# Mutations in an antibody Fv directed at a DUF982 protein

The target is a DUF982 domain-containing protein, or possibly one domain of it.

Target sequence: MADKRFATPLYVADGPRMIREIACLEDAIDFLETLREPVNGTVHDTALKACYRAASGLLAIEHGRRAFESFAMMSRLLEDVPPQPWKIPQEAGAGGGAAA

The starting antibody Fv: VH: QVQLQQSDAELVKPGASVKISCKASGYDFTLLSMHWAKQKPEQGLEWIGYISPYRGETKYNEKFKGKATLTADKSSSTAYMQLNSLTSEDSAVYFCKRYFLDHWGQGTTLTVSS VL: DIQMTQSPASLSVSVGETVTITCRASENINNFLAWYQQKQGKSPQLLVYAADLLEDGVPSRFSGSGSGTQYSLKINSLQSEDFGSYYCQHTYSFPHTFGGGTRLEIK

Structure prediction before any mutation:
């Protein structure tokens, strides 16, 4: 893959129980194109256009990251998942991400 | 400059299959899903489905499940739609397009003889 | 599936007039609506996305509006190059259905 990675990943809700890591512009675009219950077309499509332009070298990678983050925040999808070592809370959620 | 170049018009007999190609250039083919639409001369547009080259994911309009199969070849930056068991109802112009970024192929006319 | 009801089906107007085309969705589509122009024998071209955002290079006489289930495309001061067919499409959920189209003809 071309280097379209974020300095730090973002984490978003993926359905009612799962958390998805968004680590690069390709991940962001894929999430935006496949989101099943989006809440606002303007915010969604603005983020998608920014991510695409960043992935094409027309904007900085971090500009695309900020646009996606704003989309996720305004859509109430953004998860506050700090980087965690291998110590993860037991059971539920173990596959999708760190405890809150 | 982004371009989506589709394969030439096809004239085929009922019951045959056809594979329409859509060659992308001017952007990273893996970044965006490729969508397909059908248009009959006197009717509107119907969305057929999409393929994402990034993850290989496909989605189909239920009306076209079993009729259409979407594939992609990353090495040639080409998306394909195969249409099976053709009937006169499949005679139409078929378009590939990127999601909302307004790049449509020029269209491929399919004529299924009676 | 979300149905898109587009009206009128056809319209005969003169250059310089103002035209409004409407699309009604069977459910709320949250501004996930695109408008396309298709000239005879050509592929469609995007005019408006996200209900009211004008695509780059599209003349400012085109504008989109609406929310929820009701959306409109307005063409101010119609030009000769604006005749053709117009389609709406929602992209809220799969399948991404199109409206039935509006043929805009010179009077």
């Amino acid at each position: 893959m071309a280097d379209k990675r974020f300095a730090t990943p973002l984490y978003v809700a993926d359905g009612p129980r799962m958390i998805r890591e968004i680590a690069c512009l390709e991940d962001a675009i894929d999430f935006l194109e496949t989101l099943r219950e989006p809440v606002n077309g303007t915010v969604h499509d603005t983020a998608l256009k920014a991510c695409y332009r960043a992935a094409s070298g027309l904007l900085a990678i971090e500009h695309g990251r900020r646009a996606f983050e704003s989309f996720a925040m305004m859509s109430r999808l953004l998860e506050d998942v700090p980087p965690q070592p291998w110590k993860i809370p037991q059971e539920a959620g173990a596959g999708g991400g760190a405890a809150a | 400059q982004v371009q989506l170049q589709q394969s030439d018009a096809e004239l085929v007999k009922p019951g045959a299959s056809v594979k329409i190609s859509c060659k992308a250039s001017g952007y990273d083919f893996t970044l965006l899903s490729m969508h397909w639409a059908k248009q009959k001369p006197e009717q509107g547009l119907e969305w057929i489905g999409y393929i994402s080259p990034y993850r290989g994911e496909t989605k189909y309009n239920e009306k076209f499940k079993g009729k259409a199969t979407l594939t992609a070849d990353k090495s040639s930056s080409t998306a394909y739609m195969q249409l099976n068991s053709l009937t006169s109802e499949d005679s139409a112009v078929y378009f590939c397009k990127r999601y909302f970024l307004d790049h449509w192929g020029q269209g491929t006319t399919l004529t299924v003889s009676s | 599936d979300i149905q898109m009801t587009q009206s009128p089906a056809s319209l005969s107007v003169s250059v310089g007039e103002t035209v409004t085309i409407t699309c009604r969705a069977s459910e709320n589509i949250n501004n996930f609506l695109a408008w396309y122009q298709q000239k005879q024998g050509k592929s469609p071209q995007l005019l408006v996305y996200a209900a009211d955002l004008l695509e780059d290079g599209v003349p400012s006489r085109f504008s989109g509006s609406g929310s929820g289930t009701q959306y409109s495309l307005k063409i101010n001061s119609l030009q000769s190059e604006d005749f053709g067919s117009y389609y709406c499409q929602h992209t809220y959920s799969f399948p991404h259905t199109f409206g039935g189209g509006t043929r805009l003809e010179i009077k």

The site is mostly helical. It runs from an acidic stretch (Glu26, Asp27, Asp30, Glu33), through a loop around Val39, to a helix bearing Thr42, Asp45, Leu48, Lys49, Tyr52 and Arg53. All structures and binding effects described here are computed, not measured. Residues are numbered sequentially along each chain, and each trial modifies the template, the best design up to that point.

## Light-chain Asp52→Ser

With light-chain Asp52→Ser, predicted binding improves on the starting design. The CDR-L2 aspartate only grazes target Thr42, and serine makes no stable contact, so the contacts do not explain the gain. Removing a negative charge from the vicinity of target Asp45 may help. The mutation enters the template.

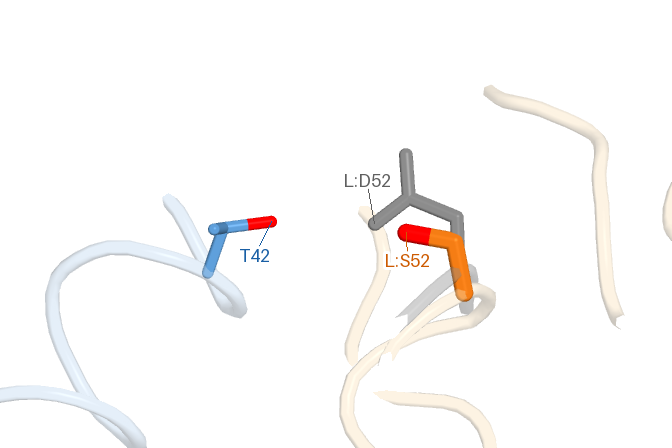
Light-chain Asp52→Ser beside target Thr42, with the old side chain gray, the new one orange and target residues blue. Here and below, any dashes link polar atoms that lie close in one sampled model; the discussion ignores those that don't recur across predictions.

## Light-chain Phe32→Lys

Light-chain Phe32→Lys is expected to make the binder far inferior to the template. The CDR-L1 phenylalanine lies against target Pro38, Asn40, Gly41 and His44. Lysine adds a hydrogen bond to His44 and a salt bridge to Asp45 but leaves Pro38 and Asn40. Polar bonds apparently cannot replace the ring's broad packing.

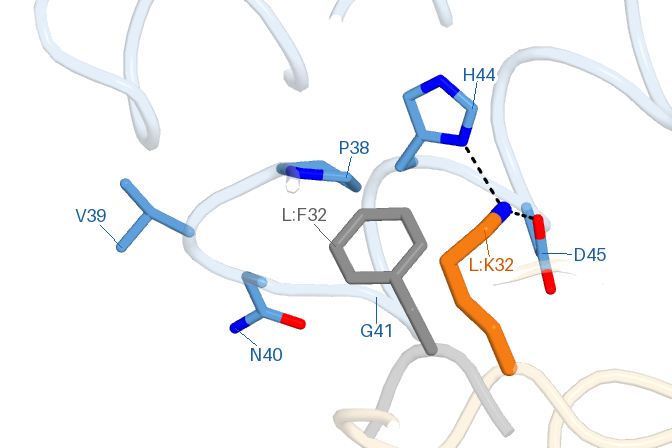
Light-chain Phe32→Lys with target Pro38 to Gly41, His44 and Asp45.

## Heavy-chain Arg98→Leu

When heavy-chain Arg98→Leu is introduced, predicted affinity falls. The CDR-H3 arginine hydrogen-bonds to target Tyr52, whereas leucine holds no lasting contact. Heavy-chain Ser33 also loses its backbone hydrogen bond to target Glu33, and heavy-chain Tyr99 its packing there, suggesting that the arginine helps position its neighbours.

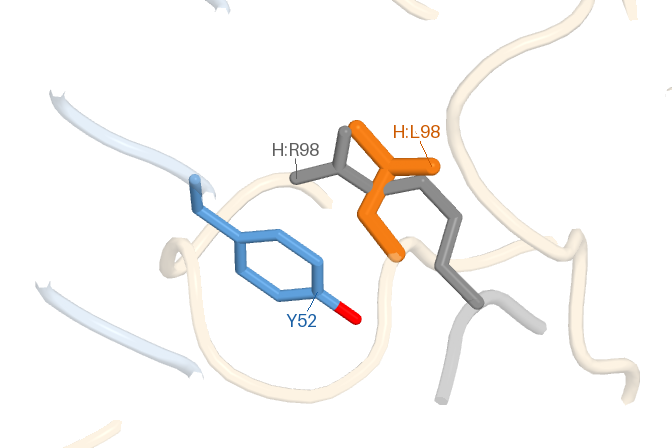
Heavy-chain Arg98→Leu beside target Tyr52.

## Heavy-chain Leu32→Arg + light-chain Asn30→Gly

Against the template, heavy-chain Leu32→Arg + light-chain Asn30→Gly is predicted to bind far worse. The leucine rests on target Tyr52, and the asparagine hydrogen-bonds to the backbone of target Pro38 and Gly41. The variant cannot be placed reliably. A charge at a packing site or a looser CDR-L1 could each be responsible.

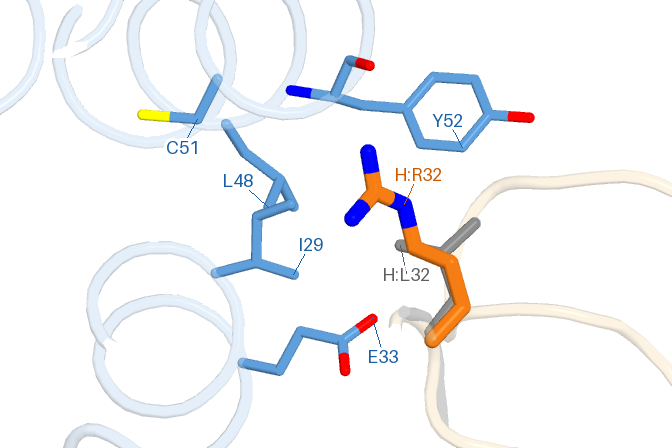
Heavy-chain Leu32→Arg, overlaid on the earlier pose, near target Ile29, Glu33, Leu48 and Tyr52.

## Light-chain Ala50→Gly

For light-chain Ala50→Gly, the prediction is stronger binding. Alanine presses against target Asp45, while glycine forms backbone hydrogen bonds to both Asp45 and Thr42. Light-chain Asn31 also gains contacts with target Gly41 and Thr42. Removing the methyl group probably lets CDR-L2 approach the helix more closely, and the template takes on this mutation.

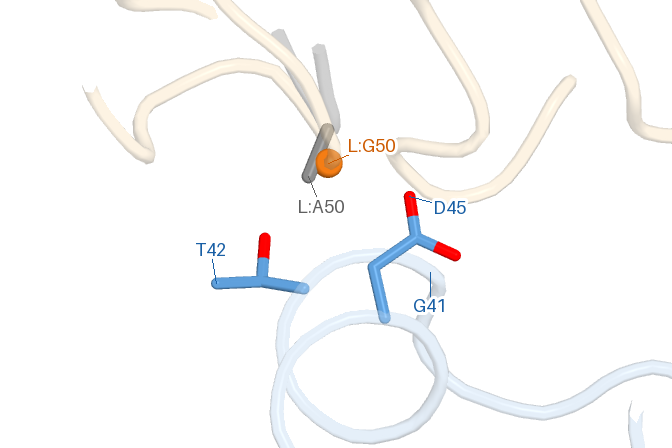
Light-chain Ala50→Gly with target Gly41, Thr42 and Asp45.

## Heavy-chain Leu32→Pro

Heavy-chain Leu32→Pro leaves the binder on par with the template in predicted binding. Proline, also compact and nonpolar, preserves the CDR-H1 packing on target Tyr52. Heavy-chain Leu101 gains contact with that tyrosine as heavy-chain Arg98 loses its hydrogen bond to it, so this bond seems dispensable. The template keeps leucine.

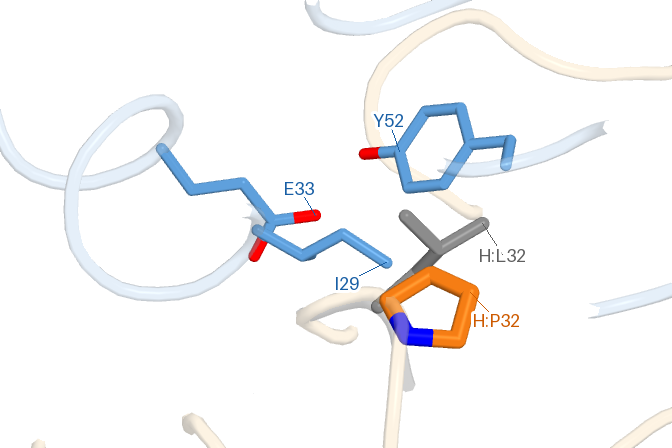
Heavy-chain Leu32→Pro with target Ile29, Glu33 and Tyr52.

## Heavy-chain Arg55→Tyr

Introducing heavy-chain Arg55→Tyr lowers the computed affinity sharply. The CDR-H2 arginine forms a salt bridge with target Asp30, despite the like charge of target Arg20 nearby. The tyrosine variant has no trustworthy pose, but losing a positive charge opposite the acidic stretch is a plausible cause.

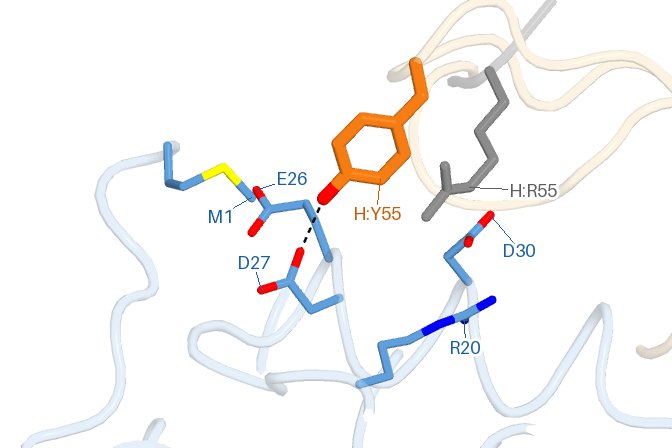
Heavy-chain Arg55→Tyr with target Arg20, Glu26, Asp27 and Asp30.

## Light-chain Ser52→Arg + Leu53→Gln

Compared with the template, light-chain Ser52→Arg + Leu53→Gln binds worse in the model. Arginine lies against target Thr42, which serine only brushes. Leucine covers target Thr42, Asp45 and Thr46, but glutamine retains just Thr42. Heavy-chain hydrogen bonds to target Asp27, Glu33 and Tyr52 also disappear. Reduced nonpolar packing may contribute, though neither mutation is isolated.

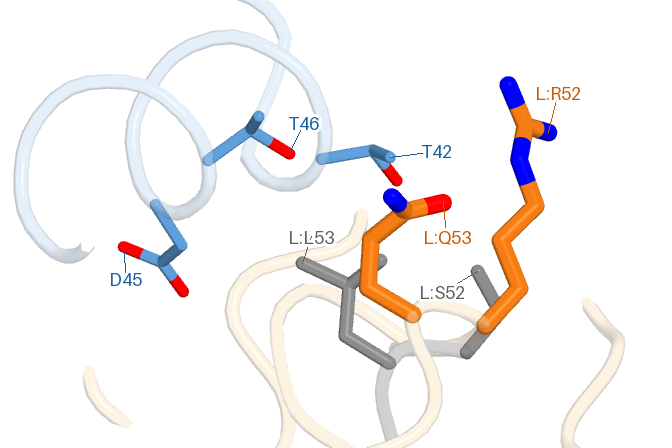
Light-chain Ser52→Arg + Leu53→Gln with target Thr42, Asp45 and Thr46.

## Heavy-chain Tyr54→Asp + light-chain Asp56→Leu

With heavy-chain Tyr54→Asp + light-chain Asp56→Leu, predicted binding is greatly weakened. The tyrosine lies across target Glu26 and Asp30 and hydrogen-bonds to Asp27, while the light-chain aspartate pairs with target Arg53. No dependable pose emerges. One mutation would put an acid among acids and the other removes a salt bridge, so either could be costly.

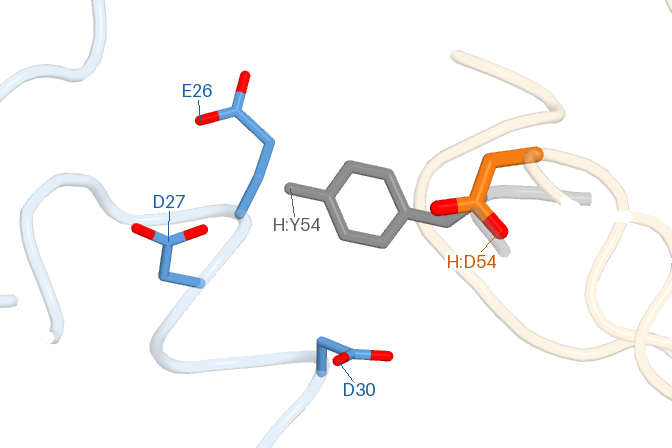
Heavy-chain Tyr54→Asp, overlaid on the earlier pose, with target Glu26, Asp27 and Asp30.

## Heavy-chain Phe100→Tyr + light-chain Tyr49→Pro

Heavy-chain Phe100→Tyr + light-chain Tyr49→Pro yields a binder predicted to be inferior to the template. The CDR-H3 ring trades packing on target Leu48 and Lys49 for packing and a hydrogen bond at Asp45. The framework tyrosine covers target Asp45 and Lys49, whereas proline scarcely reaches Asp45. Lost packing along this helix probably matters, but the effect cannot be divided between the mutations.

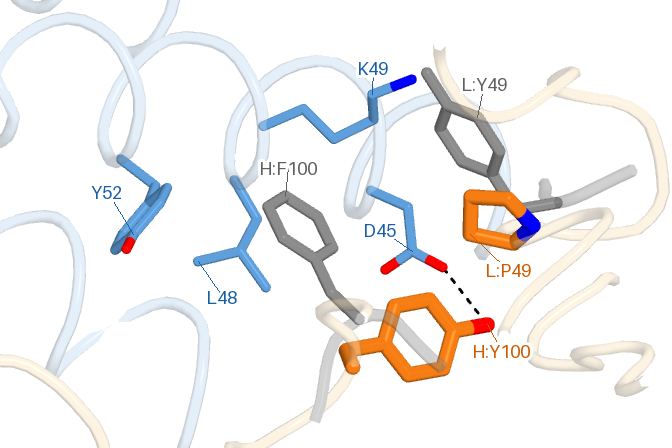
Heavy-chain Phe100→Tyr + light-chain Tyr49→Pro with target Asp45, Leu48, Lys49 and Tyr52.

## Light-chain Leu53→Tyr

When light-chain Leu53→Tyr is introduced, predicted affinity drops steeply. Tyrosine keeps leucine's contacts with target Thr42 and Thr46 but not Asp45. That small change hardly accounts for so large an effect. Together with the glutamine variant, it hints at a preference for a moderately sized aliphatic side chain.

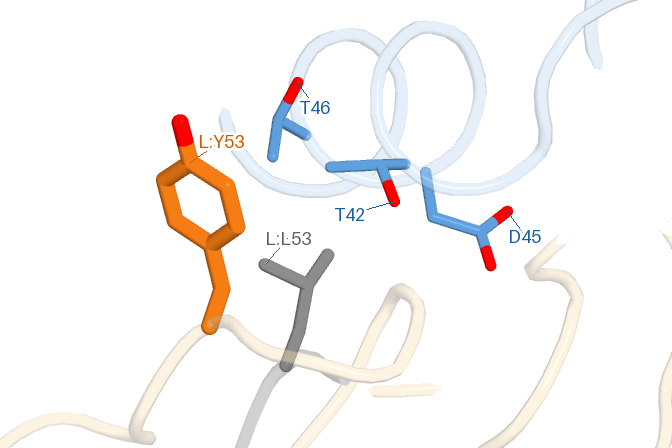
Light-chain Leu53→Tyr with target Thr42, Asp45 and Thr46.

## Heavy-chain Tyr54→Arg + Tyr99→Gly

Against the template, heavy-chain Tyr54→Arg + Tyr99→Gly is predicted to bind better. Arginine keeps the packing on target Glu26 and Asp30, hydrogen-bonds to the Glu26 backbone, and forms salt bridges with Asp27 and Asp30. Glycine gives up tyrosine's packing on target Glu33 and Leu48, while heavy-chain Phe100 and Arg55 now reach Glu33. Heavy-chain Arg98 switches from target Tyr52 to Ser56. The gain could reflect better charge matching, room for CDR-H3 to resettle, or both. Both mutations are carried forward.

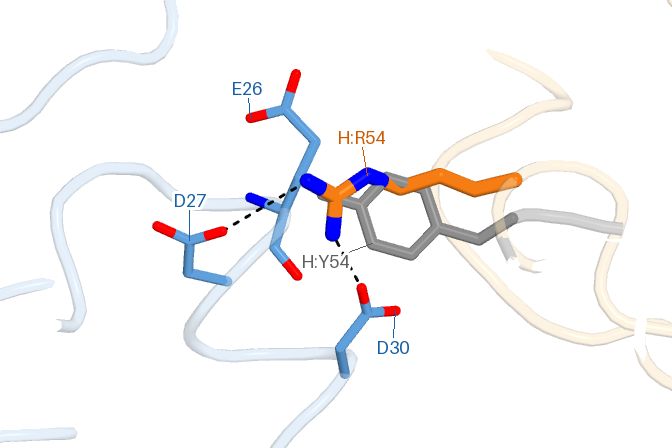
Heavy-chain Tyr54→Arg with target Glu26, Asp27 and Asp30.

## Heavy-chain Gly26→Ser + light-chain Phe32→Ile

For heavy-chain Gly26→Ser + light-chain Phe32→Ile, the prediction is weaker binding. Serine, like glycine, only skims target Ser56. Isoleucine contacts target Pro38 and Gly41, where phenylalanine spans Val39, Asn40, Gly41 and His44. Given the lysine result, the missing ring is the likelier cause, although this trial does not isolate it.

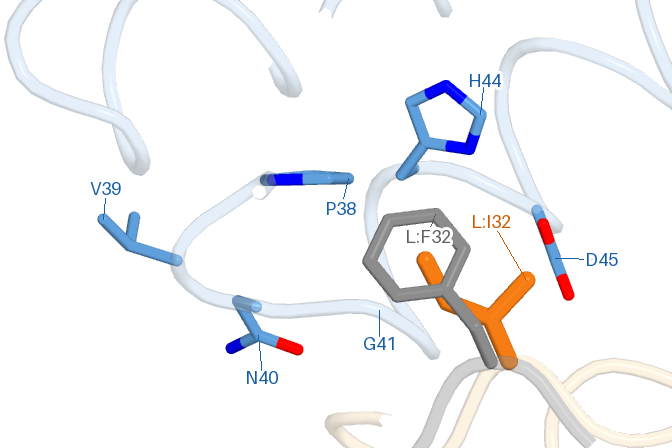
Light-chain Phe32→Ile with target Pro38 to Gly41, His44 and Asp45.

## Heavy-chain Arg54→His

Heavy-chain Arg54→His is expected to leave binding about level with the template. Histidine retains only the packing on target Glu26, losing the hydrogen bond and both salt bridges. Those bonds therefore seem inessential, and the earlier gain may owe something to heavy-chain Gly99. The template keeps arginine.

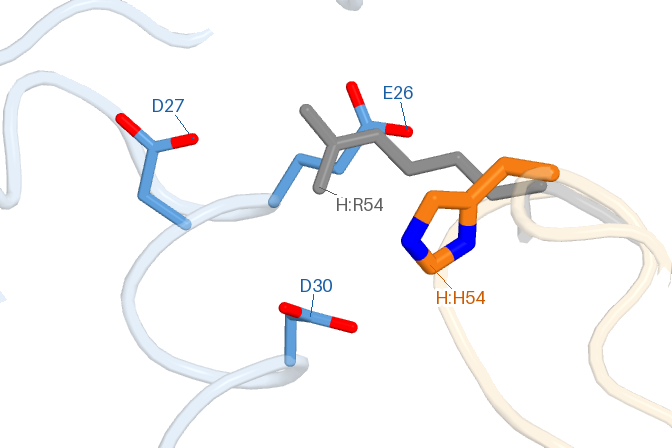
Heavy-chain Arg54→His with target Glu26, Asp27 and Asp30.

## Heavy-chain Leu32→Trp

Introducing heavy-chain Leu32→Trp lowers the computed affinity. Tryptophan extends the packing from target Tyr52 to Ala55 and Ser56. However, heavy-chain Ser33 loses its backbone hydrogen bond to target Glu33, heavy-chain Arg98 its bond to target Ser56, and heavy-chain Asp102 its salt bridge to target Lys49. The bulky ring probably displaces its neighbours, consistent with proline being tolerated here.

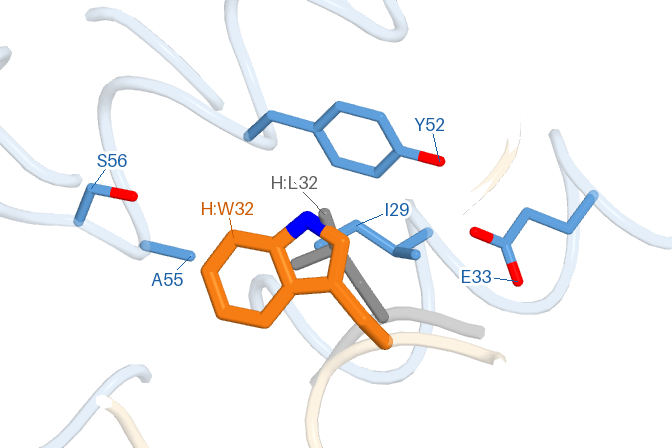
Heavy-chain Leu32→Trp with target Glu33, Tyr52, Ala55 and Ser56.

## The final design and the target's preferences

The best design combines light-chain Ala50→Gly + Asp52→Ser with heavy-chain Tyr54→Arg + Tyr99→Gly. It is predicted to bind far better than the starting Fv, with a confidently modelled interface.

Final sequence: VH: QVQLQQSDAELVKPGASVKISCKASGYDFTLLSMHWAKQKPEQGLEWIGYISPRRGETKYNEKFKGKATLTADKSSSTAYMQLNSLTSEDSAVYFCKRGFLDHWGQGTTLTVSS VL: DIQMTQSPASLSVSVGETVTITCRASENINNFLAWYQQKQGKSPQLLVYGASLLEDGVPSRFSGSGSGTQYSLKINSLQSEDFGSYYCQHTYSFPHTFGGGTRLEIK

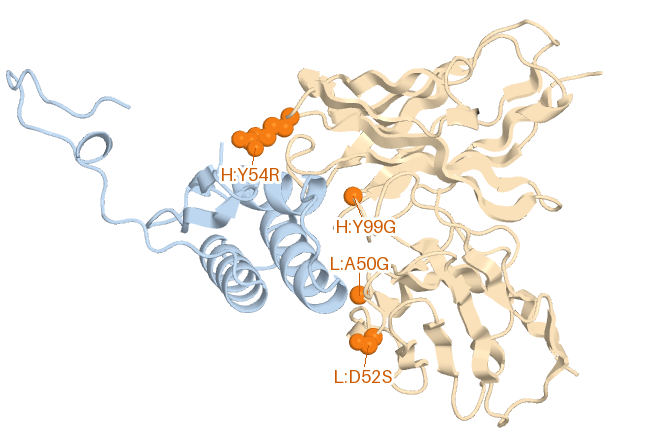
The final complex, with the target pale blue, the binder pale orange and side chains that differ from the start as orange spheres.

Opposite the target's acidic stretch, the predictions favor heavy-chain Arg55, arginine or histidine at heavy-chain 54, and intact hydrogen bonds from heavy-chain Ser33 to target Glu33. Around target Leu48 and Tyr52, they favor a compact nonpolar residue at heavy-chain 32 and arginine at 98, in a CDR-H3 that also carries Gly99 and Phe100.

In the light chain, they favor phenylalanine at 32 against the target loop, glycine at 50 for backbone bonds to target Thr42 and Asp45, serine over aspartate at 52, and leucine at 53. Light-chain Asn30, Tyr49 and Asp56 appear worth keeping, although each was changed only alongside another mutation.

The predictions argue against bulk at heavy-chain 32 or light-chain 53, against trading the light-chain Phe32 ring for polar bonds, and, more tentatively, against an acid at heavy-chain 54.